# A Helical Minibinder on an HMA Domain

The starting design is an 84-residue minibinder that lays its first and third helices against an HMA domain-containing protein from Spirochaetota.

Target sequence: MARVKTYTYIIDKLTPEKGEKIKKALRQIDEIKSITVSSSEGMVALVAEKDFETELKIACDIAGAVFRVKIKKGLFS

Starting design: QQQQQQEEEEEEEGEEASEARAERLIRRFVRIIRRAVEKGRGPEEEKERLLSFFSDRRLRRYRKIFRYFAEEIIEEHQQQQQQQ

The predicted pose of the binder on its target:
Amino acid sequence: MARVKTYTYIIDKLTPEKGEKIKKALRQIDEIKSITVSSSEGMVALVAEKDFETELKIACDIAGAVFRVKIKKGLFS
Amino acid sequence: QQQQQQEEEEEEEGEEASEARAERLIRRFVRIIRRAVEKGRGPEEEKERLLSFFSDRRLRRYRKIFRYFAEEIIEEHQQQQQQQ
């Protein structure tokens, strides 16, 4: 069975409105089990079966936010 | 060993090329929808036409994402027109 992991990304120019658009767009993907958007921290976390970085970049670009970087889990431990 | 060339059939390579193509298509297609909305040139018809470019099963995720944004762009413009 496919395992899920948490993938965390830093997003610039993230607002609550843009975050909702990104979240709704990514909900179209069944393999993403949870989407957490923190506009105050400029951060998106995905609990998913694989890394959906490309799809997130697309959603950010269309919503008007700016994808910056994927965070490696060990950087914040 | 003789299967080295058959590893090209691995979906991993095809998936990466498909993802790059889908990214370019979605960005271009969203721009087309925005222009169709601005010019009043049948954005719903354009949406349906552009959706057909994602008929490949590997592009299903990107088709859903494109559809979501296209519909939102059209809805936002319709609301703005009704305020006039």

Binder helix 1 runs past target Ile58, Asp61 and Ile62. Helix 3 reaches from target Phe52 and Glu55 across to Lys21, Ala25 and Gln28, and salt bridges border the nonpolar contacts. All structures and outcomes here are computed predictions, untested by experiment.

Each candidate is built on the running best, initially the starting design. Edited positions always belong to the binder.

## The charged rim and the face of helix 3

The first candidate combines p.Glu19Lys and p.Glu72Pro. Glu19 forms a salt bridge with target Lys50 but lies near the like-charged Glu55, while Glu72 rests against target Lys21. Taken as a whole, this variant is predicted to bind far less tightly than the running best, and it is dropped. It has no reliable modelled placement. Lysine could repel target Lys50, and proline, lacking a backbone NH, could disrupt helix 3.

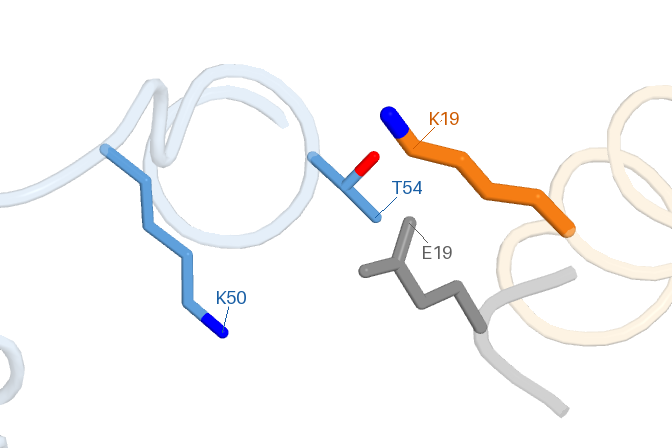
The p.Glu19Lys edit near target Lys50 and Thr54, with the old side chain gray, the new one orange and target residues blue. The close-ups each come from a single predicted structure, whose polar contacts are dashed; the text goes by what most predictions agree on, which may be fewer bonds.

Next come p.Ile65Leu and p.Tyr68Phe. Ile65 touches target Glu55, and Tyr68 lies on target Lys24 and Ala25. Think of the pair as a predicted upgrade to binding, and both edits carry forward. Leu65 adds target Ala25 to its contacts, Phe68 adds target Gln28, and the binder's unedited Lys64 gains a salt bridge to target Asp30. Broader nonpolar coverage of this target helix is a plausible reason.

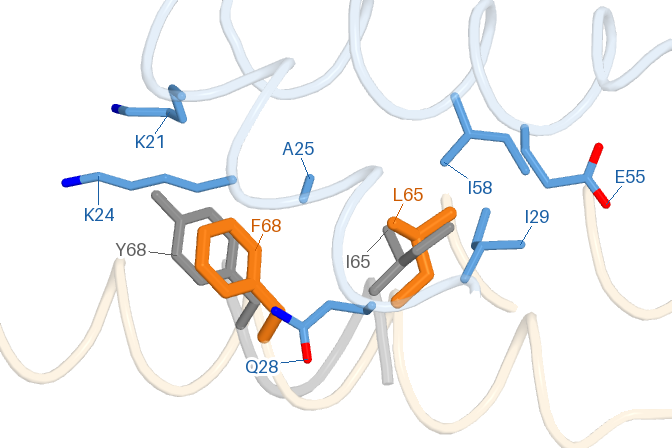
The p.Tyr68Phe and p.Ile65Leu edits among target Lys24, Ala25, Gln28 and Glu55.

The edits p.Glu23Gln and p.Phe68Leu alter Glu23, which leans on target Ile58, and the ring spanning target Lys24, Ala25 and Gln28. The mutant is expected to bind much less avidly than the running best, so neither edit is kept. Its docking is uncertain. Leucine may cover too little of the ring's footprint, although the glutamine could also contribute.

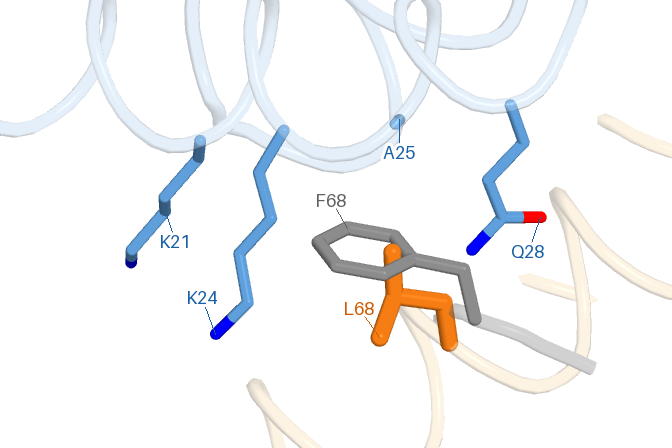
The p.Phe68Leu edit beside target Lys21, Lys24, Ala25 and Gln28.

Another candidate pairs p.Ile26Tyr with p.Lys64Met. Ile26 meets target Ile58, while Lys64 touches target Gln28 and pairs with Asp30. Following these edits, the binder is expected to bind far more weakly, and they are discarded. No dependable complex emerges. Methionine cannot keep the salt bridge, and tyrosine may be too bulky beside target Ile58.

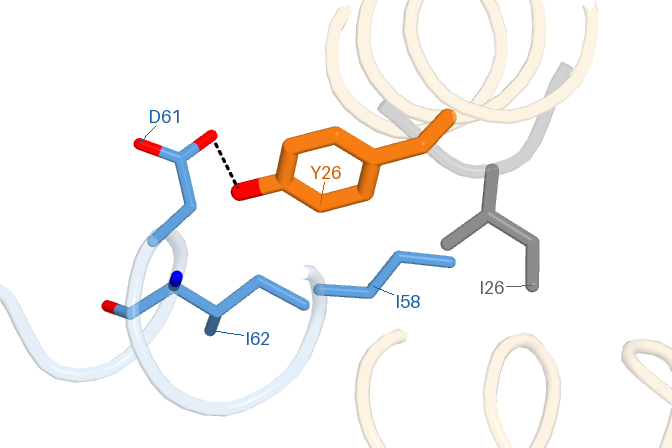
The p.Ile26Tyr edit near target Ile58, Asp61 and Ile62.

With p.Arg34Asn and p.Phe68Trp, the residues replaced are an arginine hydrogen-bonded to the backbone of target Ile62 and the ring over target Ala25. Introduced into the running best, they produce a large predicted loss in binding and are set aside. The binding mode is unresolved. Asparagine is probably too short to reach that backbone, and the larger indole may fit poorly.

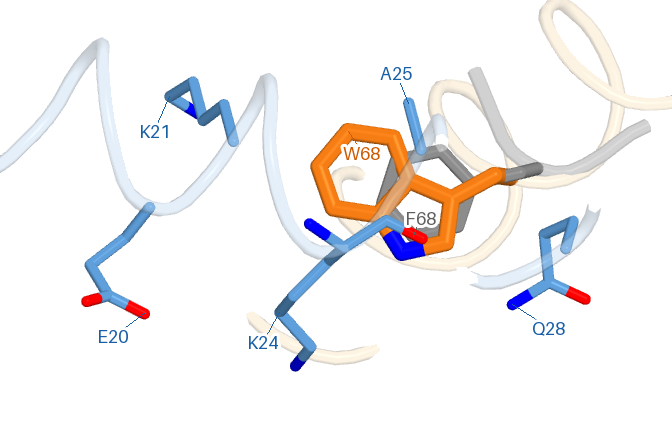
The p.Phe68Trp edit near target Glu20, Lys21, Lys24, Ala25 and Gln28.

The next candidate carries p.Arg61Ala, p.Lys64Leu, p.Leu65Ile and p.Phe68Ile. Arg61 lies against target Ile29 and Phe52 and pairs with Glu55, close to the positive Lys50. The other positions cover target Ala25, Gln28, Asp30 and their neighbours. Taken together, these edits leave predicted binding far weaker, and none is retained. The prediction offers no trustworthy contacts, but losing salt bridges and an aromatic ring at once could undermine helix 3's hold.

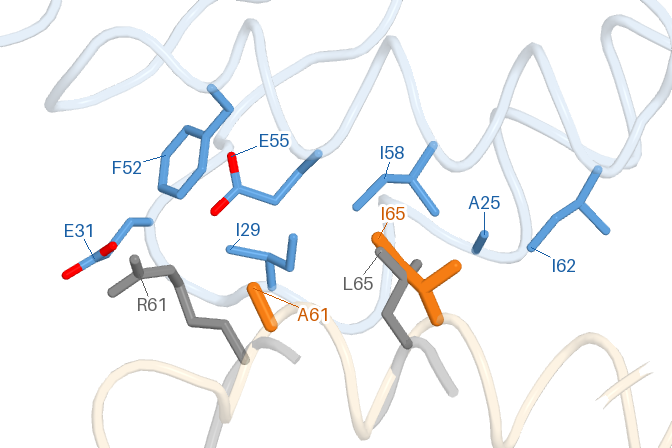
The p.Arg61Ala and p.Leu65Ile edits near target Ala25, Ile29, Phe52 and Glu55.

The set p.Arg27Asn, p.Tyr62Phe, p.Phe68Trp and p.Glu76Val spans both helices. Arg27 and Glu76 form salt bridges with target Asp61 and Lys21 respectively. Tyr62 lies against target Ile58, and Phe68 covers target Ala25. Think of the set as a steep predicted downgrade, which leaves the running best unchanged. No clear pose is found. Tryptophan at 68 again accompanies a collapse, but the removal of charged partners could equally explain it.

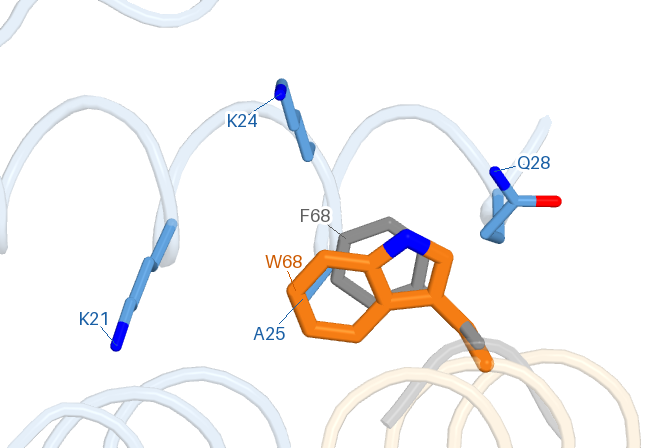
The p.Phe68Trp edit beside target Lys21, Lys24, Ala25 and Gln28.

## The nonpolar patch around target Ile58 and Ile62

One candidate brings together p.Val30Gly, p.Tyr62Ile, p.Leu65Val and p.Phe69Val. Val30 touches target Ile62, Tyr62 target Ile58, and Leu65 target Ala25 and Glu55. Phe69 bridges target Lys21, Ala25, Ala59 and Ile62. The mutant is expected to bind far less avidly and is abandoned. It finds no convincing seat on the target. Every replacement is smaller, probably leaving gaps, and glycine and β-branched residues also tend to destabilize helices.

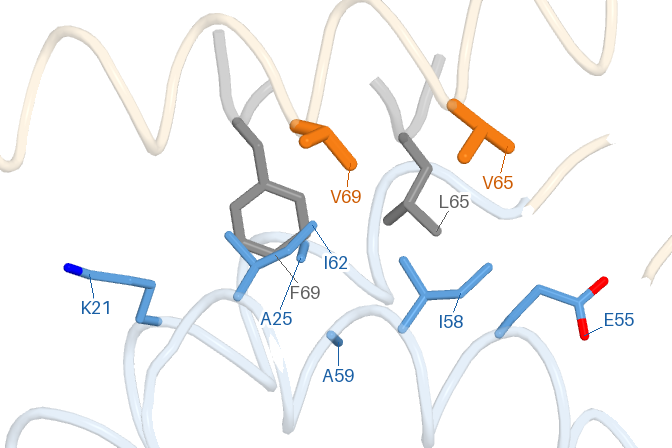
The p.Phe69Val and p.Leu65Val edits, laid onto the earlier design's pose, near target Ala25, Ile58, Ala59 and Ile62.

The edits p.Ile26Leu and p.Glu76Tyr replace the isoleucine against target Ile58 and the glutamate paired with target Lys21. Following them, predicted binding is much weaker, and both are dropped. The complex is too uncertain to show why. Leucine's different branching may fit badly, or the lost charge pair may matter.

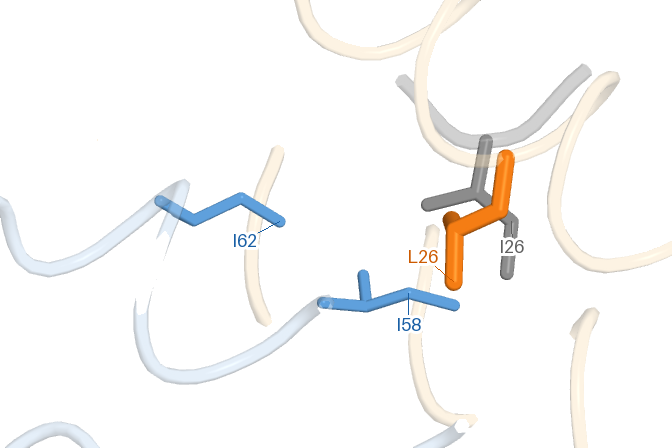
The p.Ile26Leu edit beside target Ile58 and Ile62.

Next, p.Ile26Val and p.Lys64Ala change that same neighbour of target Ile58, along with the lysine contacting target Gln28 and Asp30. Introduced into the running best, they produce a predicted gain in binding and are adopted. Val26 still meets target Ile58, whereas Ala64 only grazes target Gln28. The salt bridge to target Asp30 thus appears dispensable. The contacts do not explain the gain, though valine may fit more easily and alanine favours helices.

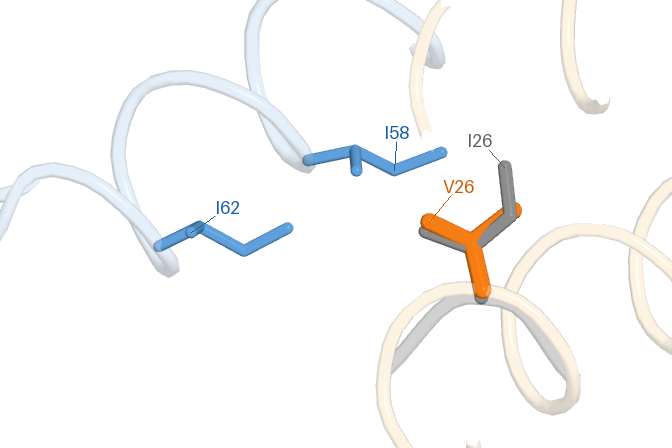
The p.Ile26Val edit beside target Ile58 and Ile62.

A further candidate joins p.Val26Phe to p.Arg60Glu. Val26 sits on target Ile58, and Arg60 has no persistent target contact. Taken as a whole, the variant is predicted to bind far less tightly, and it goes no further. Its position on the target is ill defined. As with tyrosine at 26, crowding by a ring is plausible, but the charge reversal at 60 cannot be excluded.

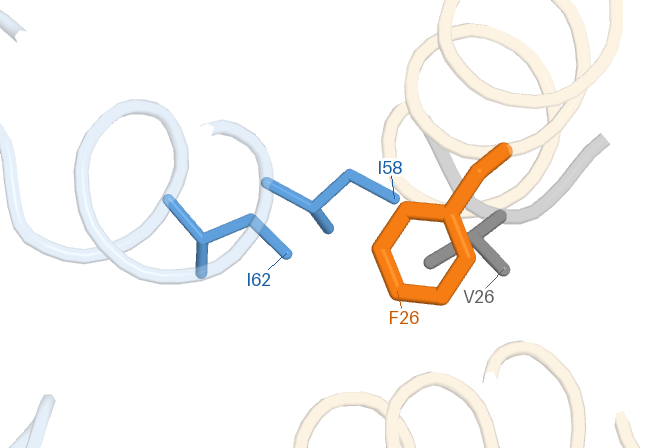
The p.Val26Phe edit beside target Ile58 and Ile62.

The pair p.Glu23Ser and p.Tyr62Phe alters residues that both now lie against target Thr54 and Ile58. Think of it as an expected upgrade, and it becomes the running best. Ser23 keeps the contact with target Ile58, while Phe62 covers target Thr54, Glu55 and Ile58. Removing a carboxylate and a hydroxyl may make this patch easier to bury. The earlier collapse of a set containing p.Tyr62Phe therefore probably arose from its companions.

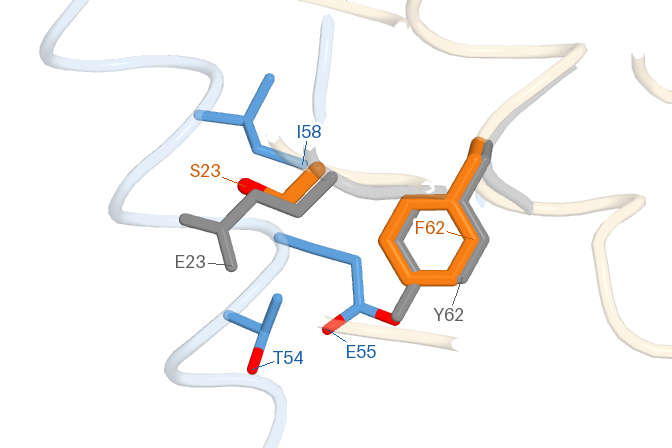
The p.Tyr62Phe and p.Glu23Ser edits around target Thr54, Glu55 and Ile58.

## Around target Glu55 and out to the periphery

The edits p.Arg61Asp and p.Phe69Leu replace the arginine contacting target Ile29, Phe52 and Glu55, and the ring between target Ala25 and Ile62. This mutant is expected to bind much less avidly and is rejected. No credible arrangement is predicted. Aspartate would bring negative charge toward target Glu31 and Glu55, and leucine may underfill the ring's space.

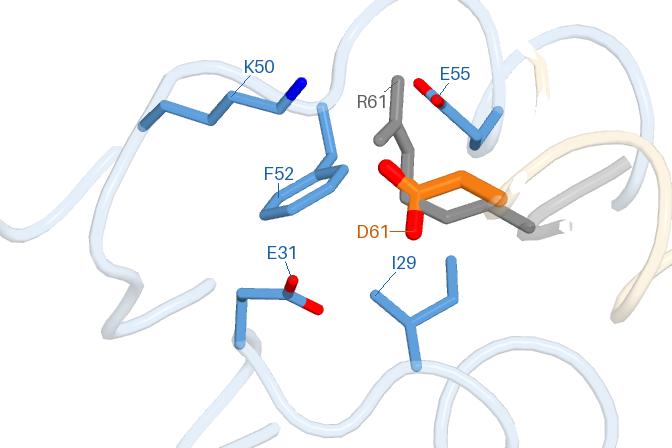
The p.Arg61Asp edit among target Ile29, Glu31, Lys50, Phe52 and Glu55.

Another set comprises p.Arg27Glu, p.Phe62Leu, p.Ala64Leu and p.Leu65Ala. Arg27 pairs with target Asp61, Phe62 covers target Thr54, Glu55 and Ile58, and Ala64 brushes target Gln28. Leu65 now reaches target Ala25, Ile29, Glu55 and Ile58. Following these edits, binding is predicted to be far weaker, and none survives. The docking is again unreliable. Repulsion from target Asp61 and a hollowed centre are both likely causes.

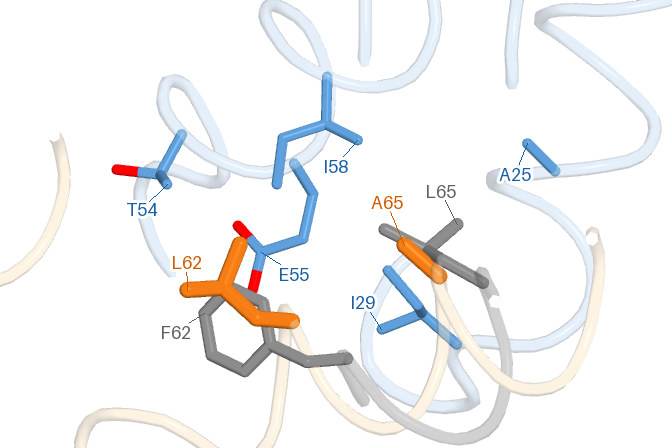
The p.Phe62Leu and p.Leu65Ala edits near target Ala25, Ile29, Glu55 and Ile58.

The edits p.Phe62Tyr and p.Leu65Ile restore the starting residues at positions that both touch target Glu55 and Ile58. Introduced into the running best, they produce a predicted loss in binding and are not kept. Tyr62 retains the ring's contacts and adds a hydrogen bond to target Glu55, but Ile65 touches only that glutamate. The new bond seemingly cannot repay the packing lost against target Ala25, Ile29 and Ile58.

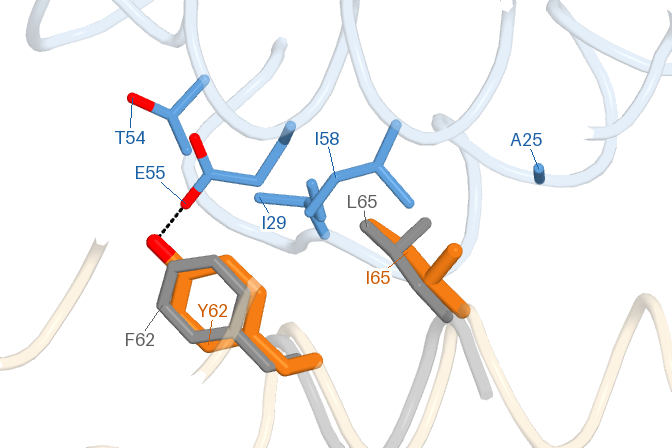
The p.Leu65Ile and p.Phe62Tyr edits near target Ala25, Ile29, Glu55 and Ile58.

The next candidate combines p.Glu13Leu, p.Arg27His, p.Arg61His and p.Glu72Asp. Neither glutamate currently holds a lasting target contact. Arg27 pairs with target Asp61, and Arg61 with target Glu55, near Lys50. Taken as a whole, this variant is predicted to bind more tightly, and all its edits carry forward. His27 touches target Ile58 and hydrogen-bonds to Asp61. His61 stays on target Ile29 and Phe52 and hydrogen-bonds to Glu31. Asp72 forms a salt bridge with target Lys21, Leu13 makes no steady contact, and Leu65 loses target Ile29. The new charge pair and relief of repulsion from target Lys50 may both help, though no edit is isolated.

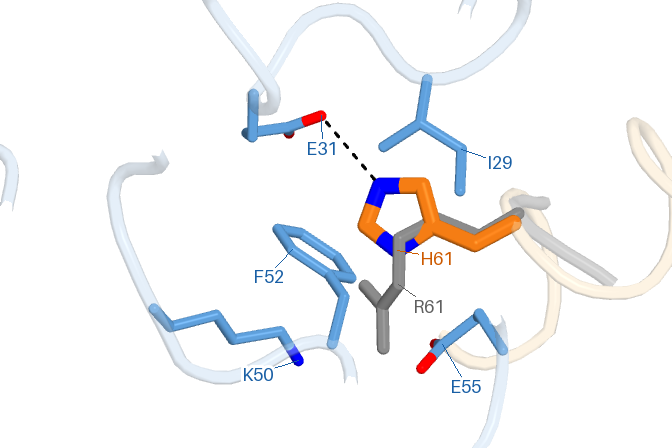
The p.Arg61His edit among target Ile29, Glu31, Lys50, Phe52 and Glu55.

The edits p.Gln1Ser and p.Pro43Ala fall at the N-terminus and in helix 2, where neither old residue engages the target. Think of them as roughly neutral for predicted binding, so the running best stands. The new residues also stay clear of the target, which probably explains the result.

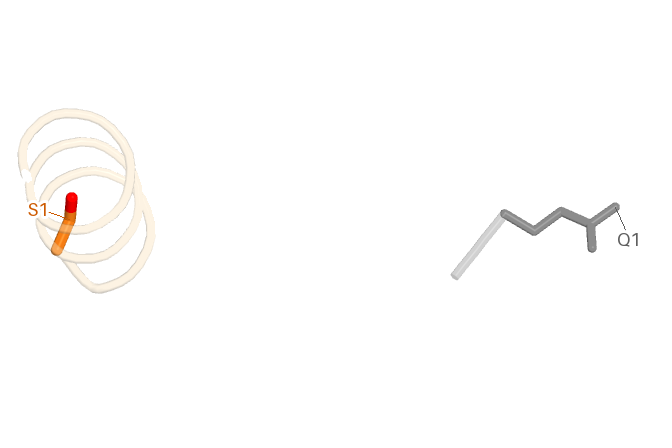
The p.Gln1Ser edit, with the old binder laid onto the new pose and no target residue close enough to draw.

## What the target asks of a binder

The overall best is the candidate that introduces His27 and His61. Its modelled interface is confident, and it is predicted to bind far better than the starting design.

Final design: QQQQQQEEEEEELGEEASEARASRLVHRFVRIIRRAVEKGRGPEEEKERLLSFFSDRRLRHFRALFRFFAEDIIEEHQQQQQQQ

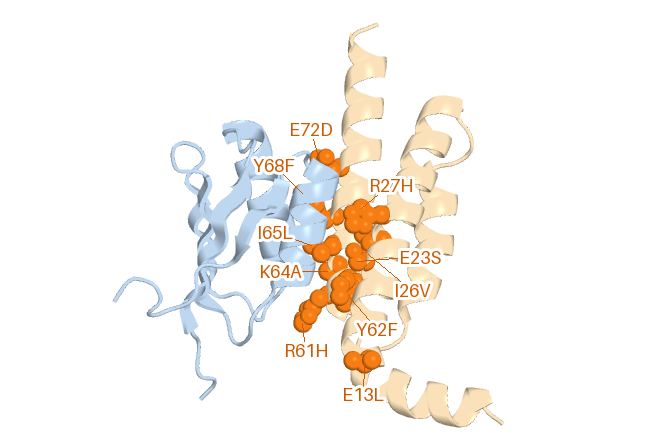
The whole final complex, with the target pale blue, the binder pale orange and side chains that differ from the start as orange spheres.

Because edits always come in groups, preferences at individual positions remain inferences. The predictions favor a nonpolar face on binder helix 3: phenylalanine at 62 against target Ile58, leucine at 65 reaching target Ala25 and Ile58, and phenylalanines at 68 and 69 around target Ala25. On helix 1 they favor compact side chains, with Ser23 and Val26 against target Ile58 and Val30 against target Ile62.

At the rim, the favored binder residues suit the target's charges. His27 meets target Asp61, His61 and Arg60 meet target Glu31, and Asp72 meets target Lys21. Binder Glu19 hydrogen-bonds to target Thr54, while alanine suffices at 64.

The predictions disfavor candidates with rings or leucine at 26, tryptophan at 68, smaller or β-branched replacements on the nonpolar face, proline within helix 3, or acidic residues at 27 and 61, which face the target's own carboxylates.